Student: The target is the formate hydrogenlyase regulatory protein HycA from Raoultella terrigena, and the binder is an antibody Fv, numbered sequentially along each chain.
Target sequence: MNNNTDLDTQAALIYQRKVHMDKLWNTYTMDLIQTITASERRYHHQVIPYQQNRLVVKLFGKINIEIVREECFGPIQIAYHVYPQDFASAAVPPSSIDRHGMLDGTTPVGDRQQVFAHYLTKLRLIYDRIIEVSFADEQP
Starting antibody, HC and LC variable domains: VH: EVQLVESGGGLVQPGGSLRLSCEASEITIRYRRMNWVRQAPGKGLEWVSIISYSEYTDYADSVKGRFTISRDNSKNTMYLQMNSLRAEDTAVYYCARLAPDGFRLFWGQGTLVTVSS VL: QSVLTQPPSVSAAPGQKVTISCSGSSSNIGKYGVSWYQQLPGTAPKLLIYDNNKRPSGIPDRFSGSKSGTSATLGITGLQTGDEADYYCGTYGDSGTRSVFGGGTKLTVL

A model of the two together, with the target as the first chain:
């Protein structure tokens, strides 16, 4: 069955999938850029333009969260990297976008309000860490 | 001196419910990640649940859907509501507060839950 | 099964040294700091070592910790009969939000 598929046919299928998944990623990141920019004063977060499958958001002018598309041939895998490393203990669970454009199986990437709500669930973990550090002068 | 005191353990039949409490003194738990960790008789430590400042919660797969962690900041008290209890839930349940550095757990004395016919 | 692997028991004579290993993976010990807890018979766990090798105030320097790759080690020198206890390593799991523990090691001082 699969031995009847030549390399040109395989390459065309892979490319078609790549274009489709790239469009889903672009929709997702455009939704985030728009909603983060519209809410900068409320949440003290700002998009920093970045290239090559990542979106960088600066929090309170001090902390970066990188939203990274990992290279794969399955669903889009999204990793969250927090800097400086001191805040990495606020590890953020990864997410995925399937071929139907569903973020974590529940959120269409084309629905920017739901995409932003999903992003806020990631952000709260980092903000919890900032609160803990801010009140650390009591007891450990 | 900072203390965490668990209470609410006891004997309960399978399918029953129980609510554990963890009252803290000389520390405000509102700003800490707070955990439940259990230890079956003669067994090791098993993480059960966590609650954060913003009330982000998570659960071990073995208890998800049956247990609910919560906190009453006005009483400086954390709770674990345990429903649909099973024999394998029999354990000493510890309240454990996580230091802001994310590395250090500080433990209460534990409260025993026995699930038996 | 425990996510982190520890030997079930170790023993040594008073005054001697013992080490307790904790073996994990790149998704836990390889990413996150390791803590060690002492549980004396009939008591709650007590912190001995955190962030791989740091001692909290009040813990004697005969307790030490180290980490290499995906493994961690607790060292105890100058063994005393009061050191008979269960020892647990702990760290974070893959997501970084769930604590994971070793199965525990019973230390006997002969």
């Amino acid at each position: 069955m699969n031995n009847n598929t030549d390399l040109d046919t395989q390459a065309a299928l892979i490319y078609q999938r790549k274009v489709h998944m790239d469009k889903l990623w672009n929709t997702y990141t455009m939704d985030l850029i728009q909603t983060i920019t519209a809410s900068e004063r409320r949440y003290h977060h700002q998009v920093i333009p970045y290239q090559q499958n990542r979106l960088v958001v600066k929090l309170f002018g001090k902390i970066n969260i990188e939203i990274v598309r990992e290279e794969c041939f399955g669903p889009i895998q999204i990793a969250y990297h927090v800097y400086p490393q001191d805040f990495a203990s606020a590890a953020v669970p990864p997410s995925s976008i399937d071929r139907h454009g569903m973020l974590d199986g529940t959120t269409p990437v084309g629905d920017r309000q739901q995409v932003f709500a999903h992003y806020l669930t990631k952000l709260r973990l980092i903000y919890d860490r900032i609160i803990e550090v801010s009140f650390a002068d009591e007891q450990p | 001196e900072v203390q965490l005191v668990e209470s609410g353990g006891g004997l309960v039949q399978p399918g029953g419910s129980l609510r554990l409490s963890c009252e803290a003194s000389e520390i405000t738990i509102r700003y800490r990640r707070m955990n439940w960790v259990r230890q079956a008789p003669g067994k090791g430590l098993e993480w059960v649940s966590i609650i954060s400042y913003s009330e982000y919660t998570d659960y071990a797969d073995s208890v998800k859907g049956r247990f609910t962690i919560s906190r009453d900041n006005s009483k400086n008290t954390m709770y674990l509501q345990m429903n649909s209890l099973r024999a394998e839930d029999t354990a000493v349940y510890y309240c454990a507060r996580l230091a802001p550095d994310g590395f250090r757990l500080f433990w209460g004395q534990g409260t025993l839950v026995t699930v038996s016919s | 099964q425990s996510v982190l692997t520890q030997p079930p028991s170790v023993s040594a004579a008073p005054g001697q040294k013992v080490t307790i290993s904790c073996s994990g993976s790149s998704s836990n010990i390889g990413k996150y700091g390791v803590s060690w807890y002492q549980q004396l018979p009939g008591t709650a766990p007590k912190l001995l070592i955190y962030d791989n090798n740091k001692r909290p105030s009040g813990i004697p320097d005969r307790f030490s910790g180290s980490k290499s790759g995906t493994s961690a080690t607790l060292g105890i020198t100058g063994l005393q009969t009061g050191d008979e206890a269960d020892y647990y390593c702990g760290t974070y799991g893959d997501s970084g939000t769930r604590s994971v523990f070793g199965g525990g090691t019973k230390l006997t001082v002969l």
How does this starting design sit on the target?

Tutor: In the model, it sits mainly through its HC, against the target's helical stretch from Arg124 to Glu138 and the chain end, Gln139 and Pro140. HC Tyr31 rests on the target's Ile131 and Phe135, and HC Tyr53 also meets Ile131. HC Arg33 forms a salt bridge with the target's Glu132, though the target's like-charged Arg129 is close by. HC Ser52 and Ser54 hydrogen-bond to the target's Asp128, while HC Pro100 lies against Glu132, Ala136 and Pro140. The structures and the binding outcomes are all computed; nothing here has been measured.

Student: Is binding impaired by HC Tyr31→Asp/Arg32→Tyr?

Tutor: Yes, it is predicted to be impaired, so the parent sequence stays. In the parent, Tyr31 covers the target's Ile131 and Phe135, and the Arg32 side chain hydrogen-bonds to the backbone of Gln139. The model finds no reliable placement for either replacement. Asp probably suits this spot poorly, being small and charged beside two hydrophobic residues, but the trial can't divide the loss between the two mutations.

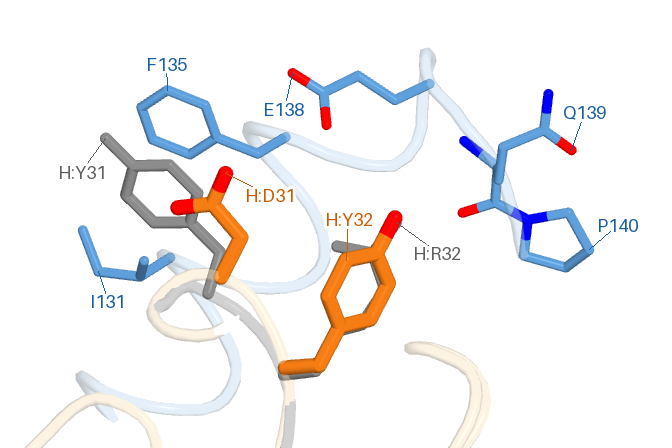
HC Tyr31→Asp/Arg32→Tyr laid onto the earlier design's pose, near the target's Ile131, Phe135 and Gln139; the old side chains are gray, the new ones orange and the target's residues blue. Throughout, dashed lines are the polar contacts of just the one model drawn; the text follows the consensus of the predictions, so the two can differ.

Student: I'm thinking about HC Arg32→Lys/Tyr56→Trp. Worth it?

Tutor: Probably not; binding is predicted to fall a long way, and the parent sequence is kept. Arg32 reaches the backbone of the target's Gln139, and Tyr56 lies on Leu125. Neither new side chain is placed with confidence. Lys keeps the positive charge of Arg but offers fewer hydrogen-bonding groups, which may matter here. The Trp came along with it, so its own effect is unknown.

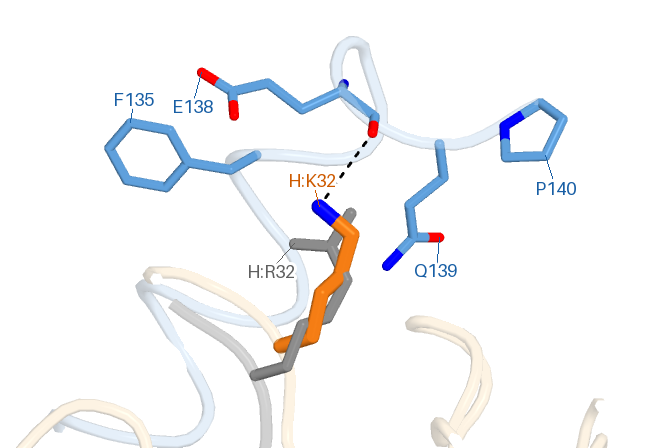
HC Arg32→Lys beside the target's Phe135, Gln139 and Pro140.

Student: Should I expect HC Ile27→Trp/Tyr53→Phe to leave binding intact, or change it?

Tutor: Change it, for the better, according to the prediction; this pair enters the parent sequence. Ile27 touches the target's Gln139, whereas Trp27 covers both Gln139 and Pro140. Phe53 keeps the contact with Ile131 that Tyr53 had. The Arg32 side chain also gains a hydrogen bond to the backbone of Phe135. The larger surface of Trp is a likely contributor, though the two mutations aren't separated.

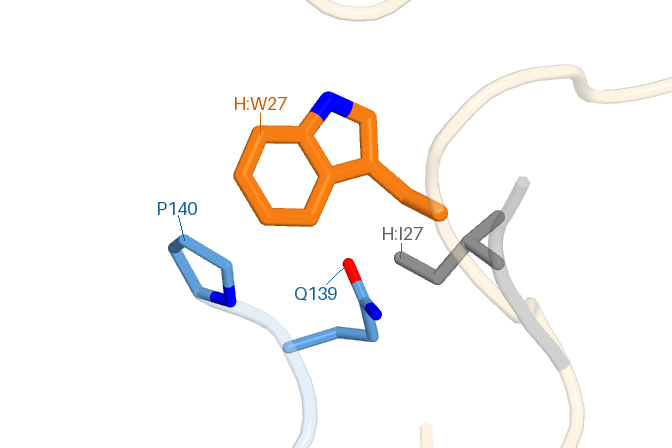
HC Ile27→Trp beside the target's Gln139 and Pro140.

Student: Compare the HC Trp27→Ile/Ser52→Tyr variant with the parent sequence: which binds the target more tightly?

Tutor: The parent sequence, by prediction, so Trp27 and Ser52 remain. Ile27 only grazes Asp137, Gln139 and Pro140 of the target. Tyr52 gives up Ser52's hydrogen bond to Asp128 but lies against Leu125 and Asp128. Arg32 loses its bond to the Phe135 backbone, while HC Ala99, Asp101 and Phe103 pick up new contacts. Those gains evidently don't compensate in the prediction, perhaps because Ile covers less surface than Trp.

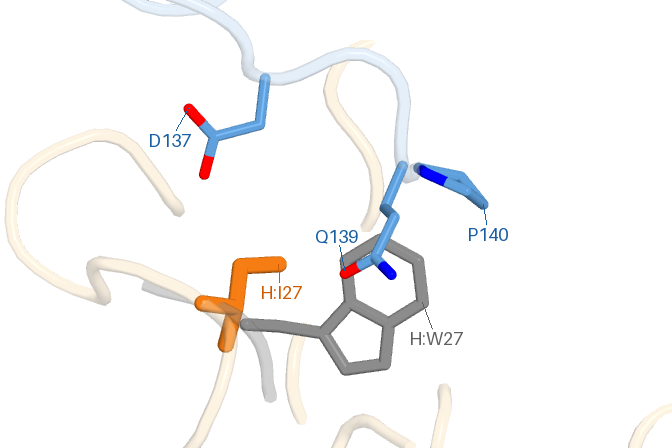
HC Trp27→Ile beside the target's Asp137, Gln139 and Pro140.

Student: Does the HC Phe53→Met/Pro100→Ser variant bind more tightly than the parent sequence?

Tutor: No; its predicted binding is much weaker, and the parent sequence is unchanged. Phe53 sits on the target's Ile131. Pro100 rests on Ala136 and Pro140, and its backbone hydrogen-bonds to Arg129. The model can't place Met53 or Ser100 confidently. Ser is small and polar, so it probably offers less to Ala136 and Pro140, but Met53 could equally share the blame.

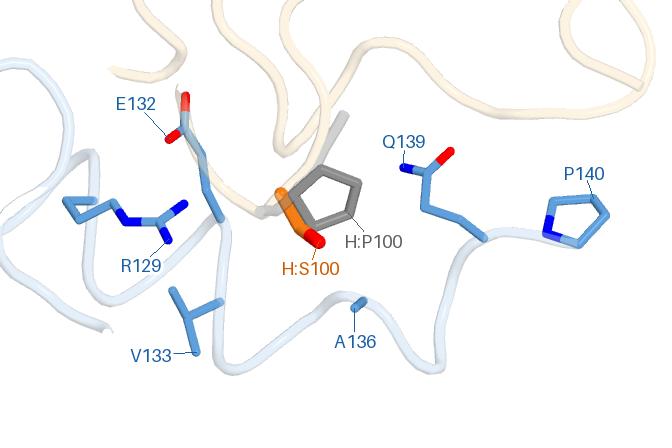
HC Pro100→Ser near the target's Arg129, Ala136 and Pro140.

Student: Might the HC Pro100→Tyr variant be expected to bind the target more poorly?

Tutor: No; it is predicted to bind better, and Tyr100 joins the parent sequence. The backbone hydrogen bond to the target's Arg129 survives, and the side chain now lies against Glu132 as well as Ala136 and Pro140. Arg32 gains a hydrogen bond to the backbone of Pro140, which Ala99 also touches. This mutation was made alone, so the gain belongs to it, probably through the bigger aromatic side chain.

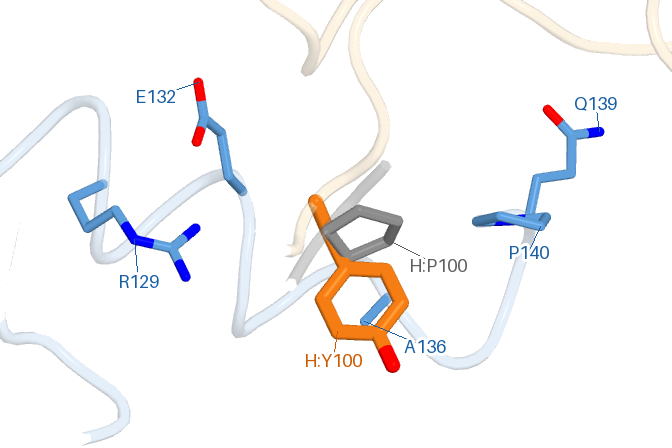
HC Pro100→Tyr among the target's Arg129, Glu132, Ala136 and Pro140.

Student: Is binding impaired by HC Ser52→Trp/LC Thr97→Tyr?

Tutor: Not at all; it's predicted to be enhanced, and both mutations are carried forward. Trp52 trades Ser52's hydrogen bond to the target's Asp128 for contact with Ala90, Leu125 and Asp128. LC Thr97 merely brushed Ala91; Tyr97 settles on Ala90 and Leu125. Nearby, the Glu26 backbone gains a hydrogen bond to Gln139, while the Glu55 backbone loses one to Arg124. Two large aromatics probably bury more of this patch, though their shares can't be told apart.

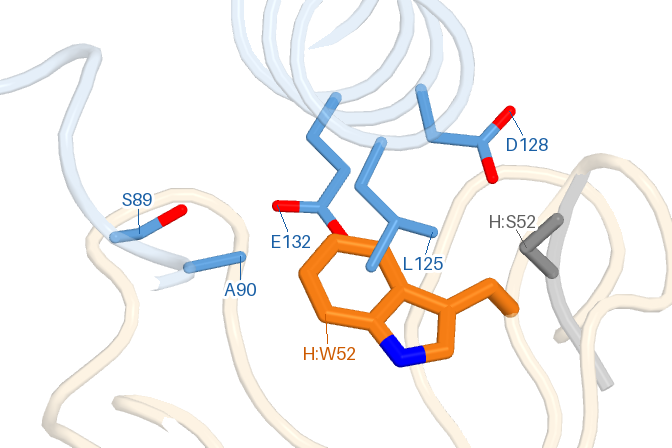
HC Ser52→Trp near the target's Ala90, Leu125 and Asp128.

Student: What about HC Glu55→Leu/Tyr56→Phe for the binder? Worth it?

Tutor: Probably not; weaker binding is predicted, and the parent sequence holds. The contacts hardly move: residue 55 grazes the target's Arg124 either way, and Phe56 still covers Arg124 and Leu125. Phe53 does lose its contact with Asp128. Removing Glu55's negative charge near the positive Arg124 may cost something, but the contacts don't settle which mutation matters.

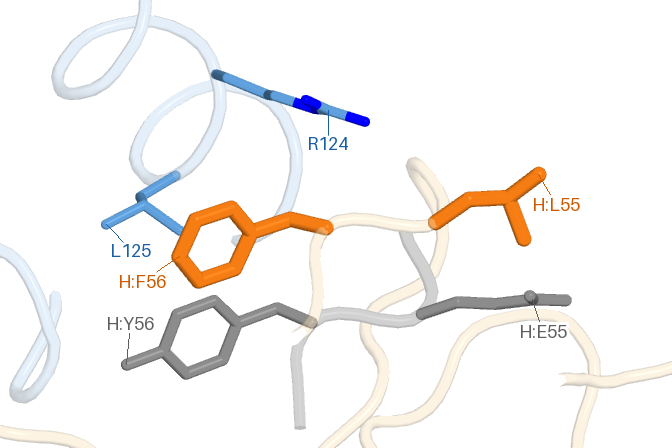
HC Glu55→Leu/Tyr56→Phe beside the target's Arg124 and Leu125.

Student: Should I expect HC Tyr31→Phe/Tyr100→Phe to leave binding to the target intact, or change it?

Tutor: Change it, for the worse, and by a large margin in the prediction. The parent sequence keeps both tyrosines. Tyr31 covers the target's Ile131 and Phe135; Tyr100 lies on Ala136 and Pro140, with backbone hydrogen bonds to Arg129 and Pro140. Neither Phe gets a trustworthy placement. Each mutation removes only a hydroxyl, so at least one of those groups seems to matter, though the contacts don't show how.

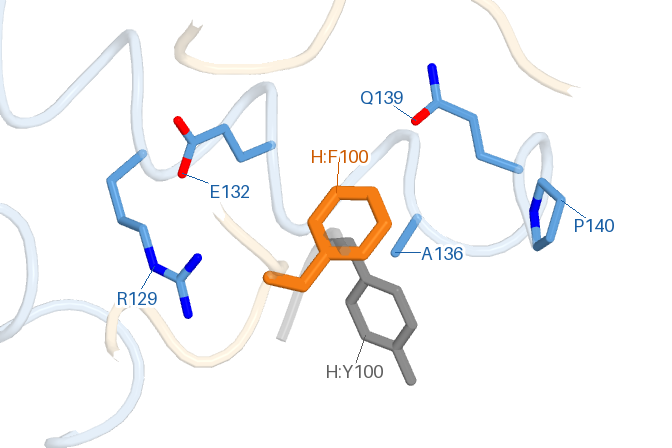
HC Tyr100→Phe near the target's Arg129, Ala136 and Pro140.

Student: Compare the HC Tyr31→Ile variant with the parent sequence: which binds more tightly?

Tutor: The parent sequence does, by a wide predicted margin, so Tyr31 stays. Ile31 still touches the target's Phe135 but loses Ile131. As a single mutation, it pins the loss on this position. Ile is hydrophobic but smaller than Tyr and has no ring, so it probably covers too little here.

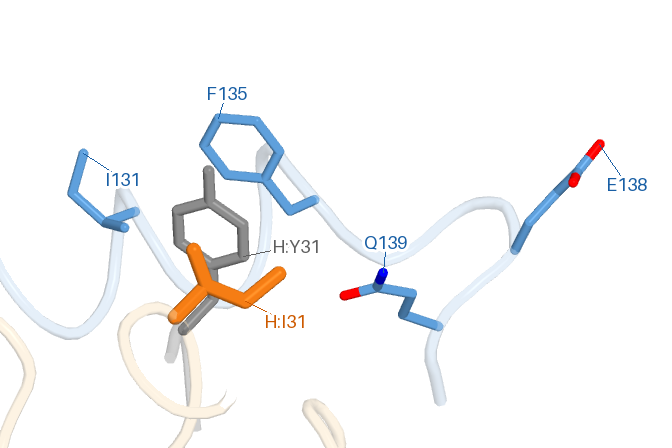
HC Tyr31→Ile near the target's Ile131 and Phe135.

Student: With respect to the target, does the HC Tyr31→Arg variant bind more tightly than the parent sequence?

Tutor: No; far weaker binding is predicted, and the parent sequence is retained. That may surprise you, because Arg31 keeps contact with the target's Ile131 and Phe135 and adds a salt bridge to Glu138. Elsewhere, however, the Glu26 backbone loses its bond to Gln139, Phe53 its contact with Asp128, and Ser54 a hydrogen bond to Arg124. Those losses may contribute, but the contacts don't fully explain so large a drop.

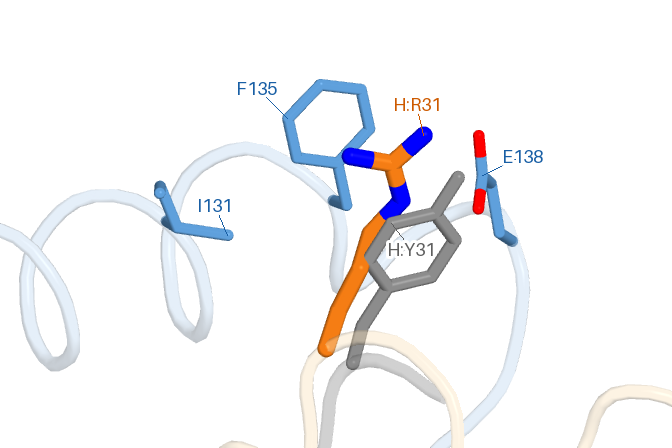
HC Tyr31→Arg near the target's Ile131, Phe135 and Glu138.

Student: Might the HC Thr28→Gly/Phe53→His variant be expected to bind more poorly?

Tutor: Yes, poorer binding is predicted, and neither mutation is kept. Thr28's backbone hydrogen-bonds to the target's Gln139, which Gly28 only skims. His53 holds on to Ile131 but loses Asp128. The Glu26 backbone bond to Gln139 disappears too, as does Ser54's packing against Arg124. His is more polar than Phe, a likely drawback beside Ile131, but Gly28 may be just as responsible.

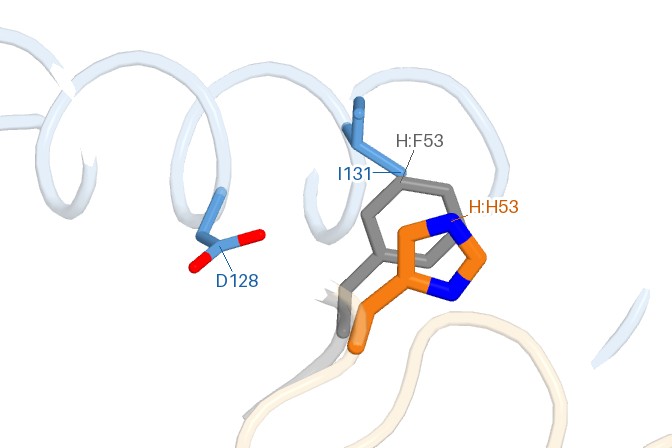
HC Phe53→His beside the target's Asp128 and Ile131.

Student: Is binding impaired by HC Tyr100→Met?

Tutor: Yes, severely, according to the prediction, so Tyr100 remains in the parent sequence. Tyr100 lies on the target's Ala136 and Pro140, with backbone hydrogen bonds to Arg129 and Pro140. Met100 has no dependable placement, so its contacts are unknown. This is a single mutation, and Met lacks both the ring and the hydroxyl of Tyr, which suggests that hydrophobic bulk alone isn't enough.

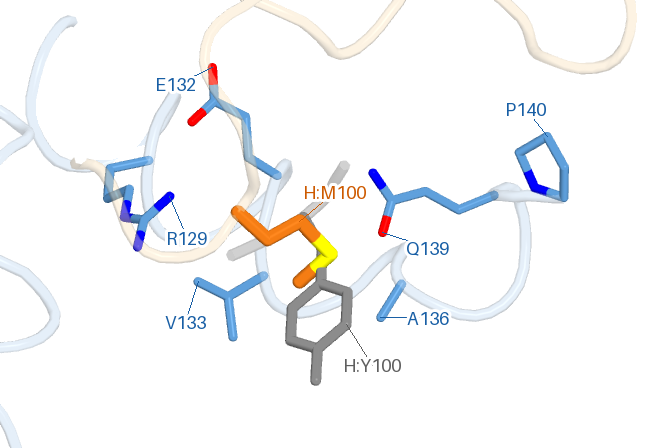
HC Tyr100→Met near the target's Arg129, Ala136 and Pro140.

Student: And HC Phe53→Lys/Tyr56→Asp: worth it?

Tutor: Probably not; a large fall in binding is predicted, and the parent sequence stands. Phe53 lies on the target's Asp128 and Ile131, and Tyr56 on Arg124 and Leu125. The model places neither replacement confidently. Both mutations swap an aromatic ring for a charge next to a hydrophobic target residue, a plausible reason for the loss, though not one that separates them.

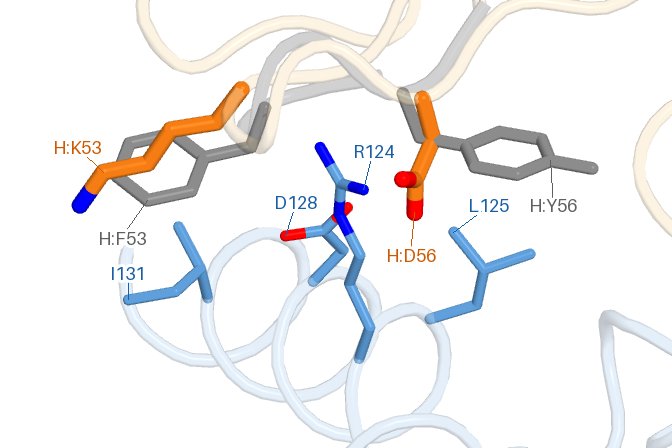
HC Phe53→Lys/Tyr56→Asp laid onto the earlier design's pose, near the target's Arg124, Leu125, Asp128 and Ile131.

Student: Should I expect HC Trp52→Tyr/Tyr100→Arg to leave binding intact, or change it?

Tutor: Change it, for the worse, and greatly so in the prediction; the parent sequence is unchanged. Tyr52 keeps the target's Leu125 and Asp128 but loses Ala90. Arg100 keeps the backbone bond to Arg129 but shifts from Ala136 and Pro140 to Val133 and Asp137. Arg32 loses its bond to the Phe135 backbone, and LC Ser95 its backbone bond with Ala91. Replacing an aromatic with a charged chain at 100 probably hurts, but Tyr52 may contribute.

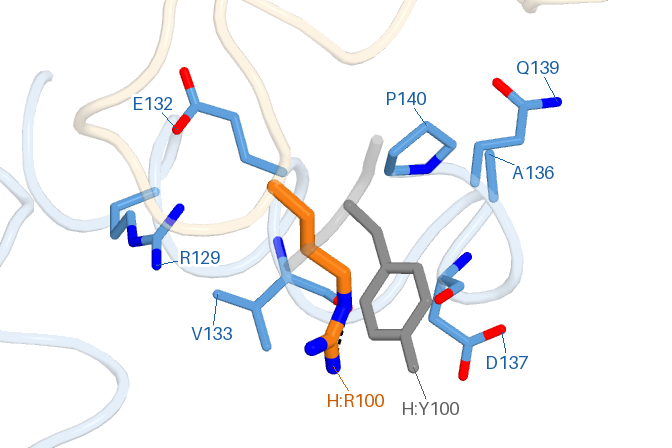
HC Tyr100→Arg near the target's Val133, Ala136, Asp137 and Pro140.

Student: So which sequence ends up best overall?

Tutor: The parent sequence as it has stood since HC Ser52→Trp/LC Thr97→Tyr. It also carries HC Ile27→Trp, Tyr53→Phe and Pro100→Tyr. It is predicted to bind far better than the starting design, with moderate confidence in its modelled interface.
Final antibody, HC and LC variable domains: VH: EVQLVESGGGLVQPGGSLRLSCEASEWTIRYRRMNWVRQAPGKGLEWVSIIWFSEYTDYADSVKGRFTISRDNSKNTMYLQMNSLRAEDTAVYYCARLAYDGFRLFWGQGTLVTVSS VL: QSVLTQPPSVSAAPGQKVTISCSGSSSNIGKYGVSWYQQLPGTAPKLLIYDNNKRPSGIPDRFSGSKSGTSATLGITGLQTGDEADYYCGTYGDSGYRSVFGGGTKLTVL

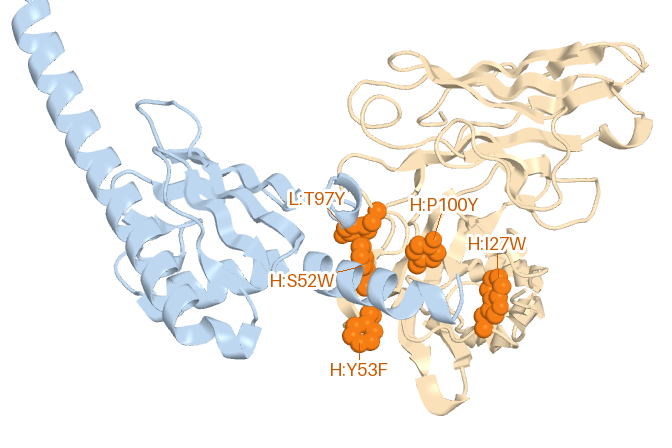
The whole final complex, with the target in pale blue, the binder in pale orange and the side chains that differ from the start as orange spheres.

Student: What does this target want from a binder, then?

Tutor: The predictions favor a broad aromatic surface, held in place by hydrogen bonds. HC Tyr31 and Tyr100 are the clearest anchors. At 31, Ile and Arg each fail alone; at 100, Tyr beats Pro and Met fails alone. Phe was tried at both only together, so it's best avoided there without assuming that both hydroxyls matter.

Large aromatics also look favorable at HC 27 and 52 and LC 97, over the target's chain end and the patch around Ala90 and Leu125, although those gains came in pairs. At HC 53, Phe is the best-supported choice; Met, His and Lys all appeared in losing pairs. Keep HC Tyr56, since Trp, Phe and Asp did too, and HC Arg32, whose side chain reaches the target's backbone near its end.

Above all, avoid trading the central aromatics for small, flexible or charged side chains. Even a new salt bridge didn't rescue Arg31 in the predictions, so one attractive contact is no guarantee of better binding.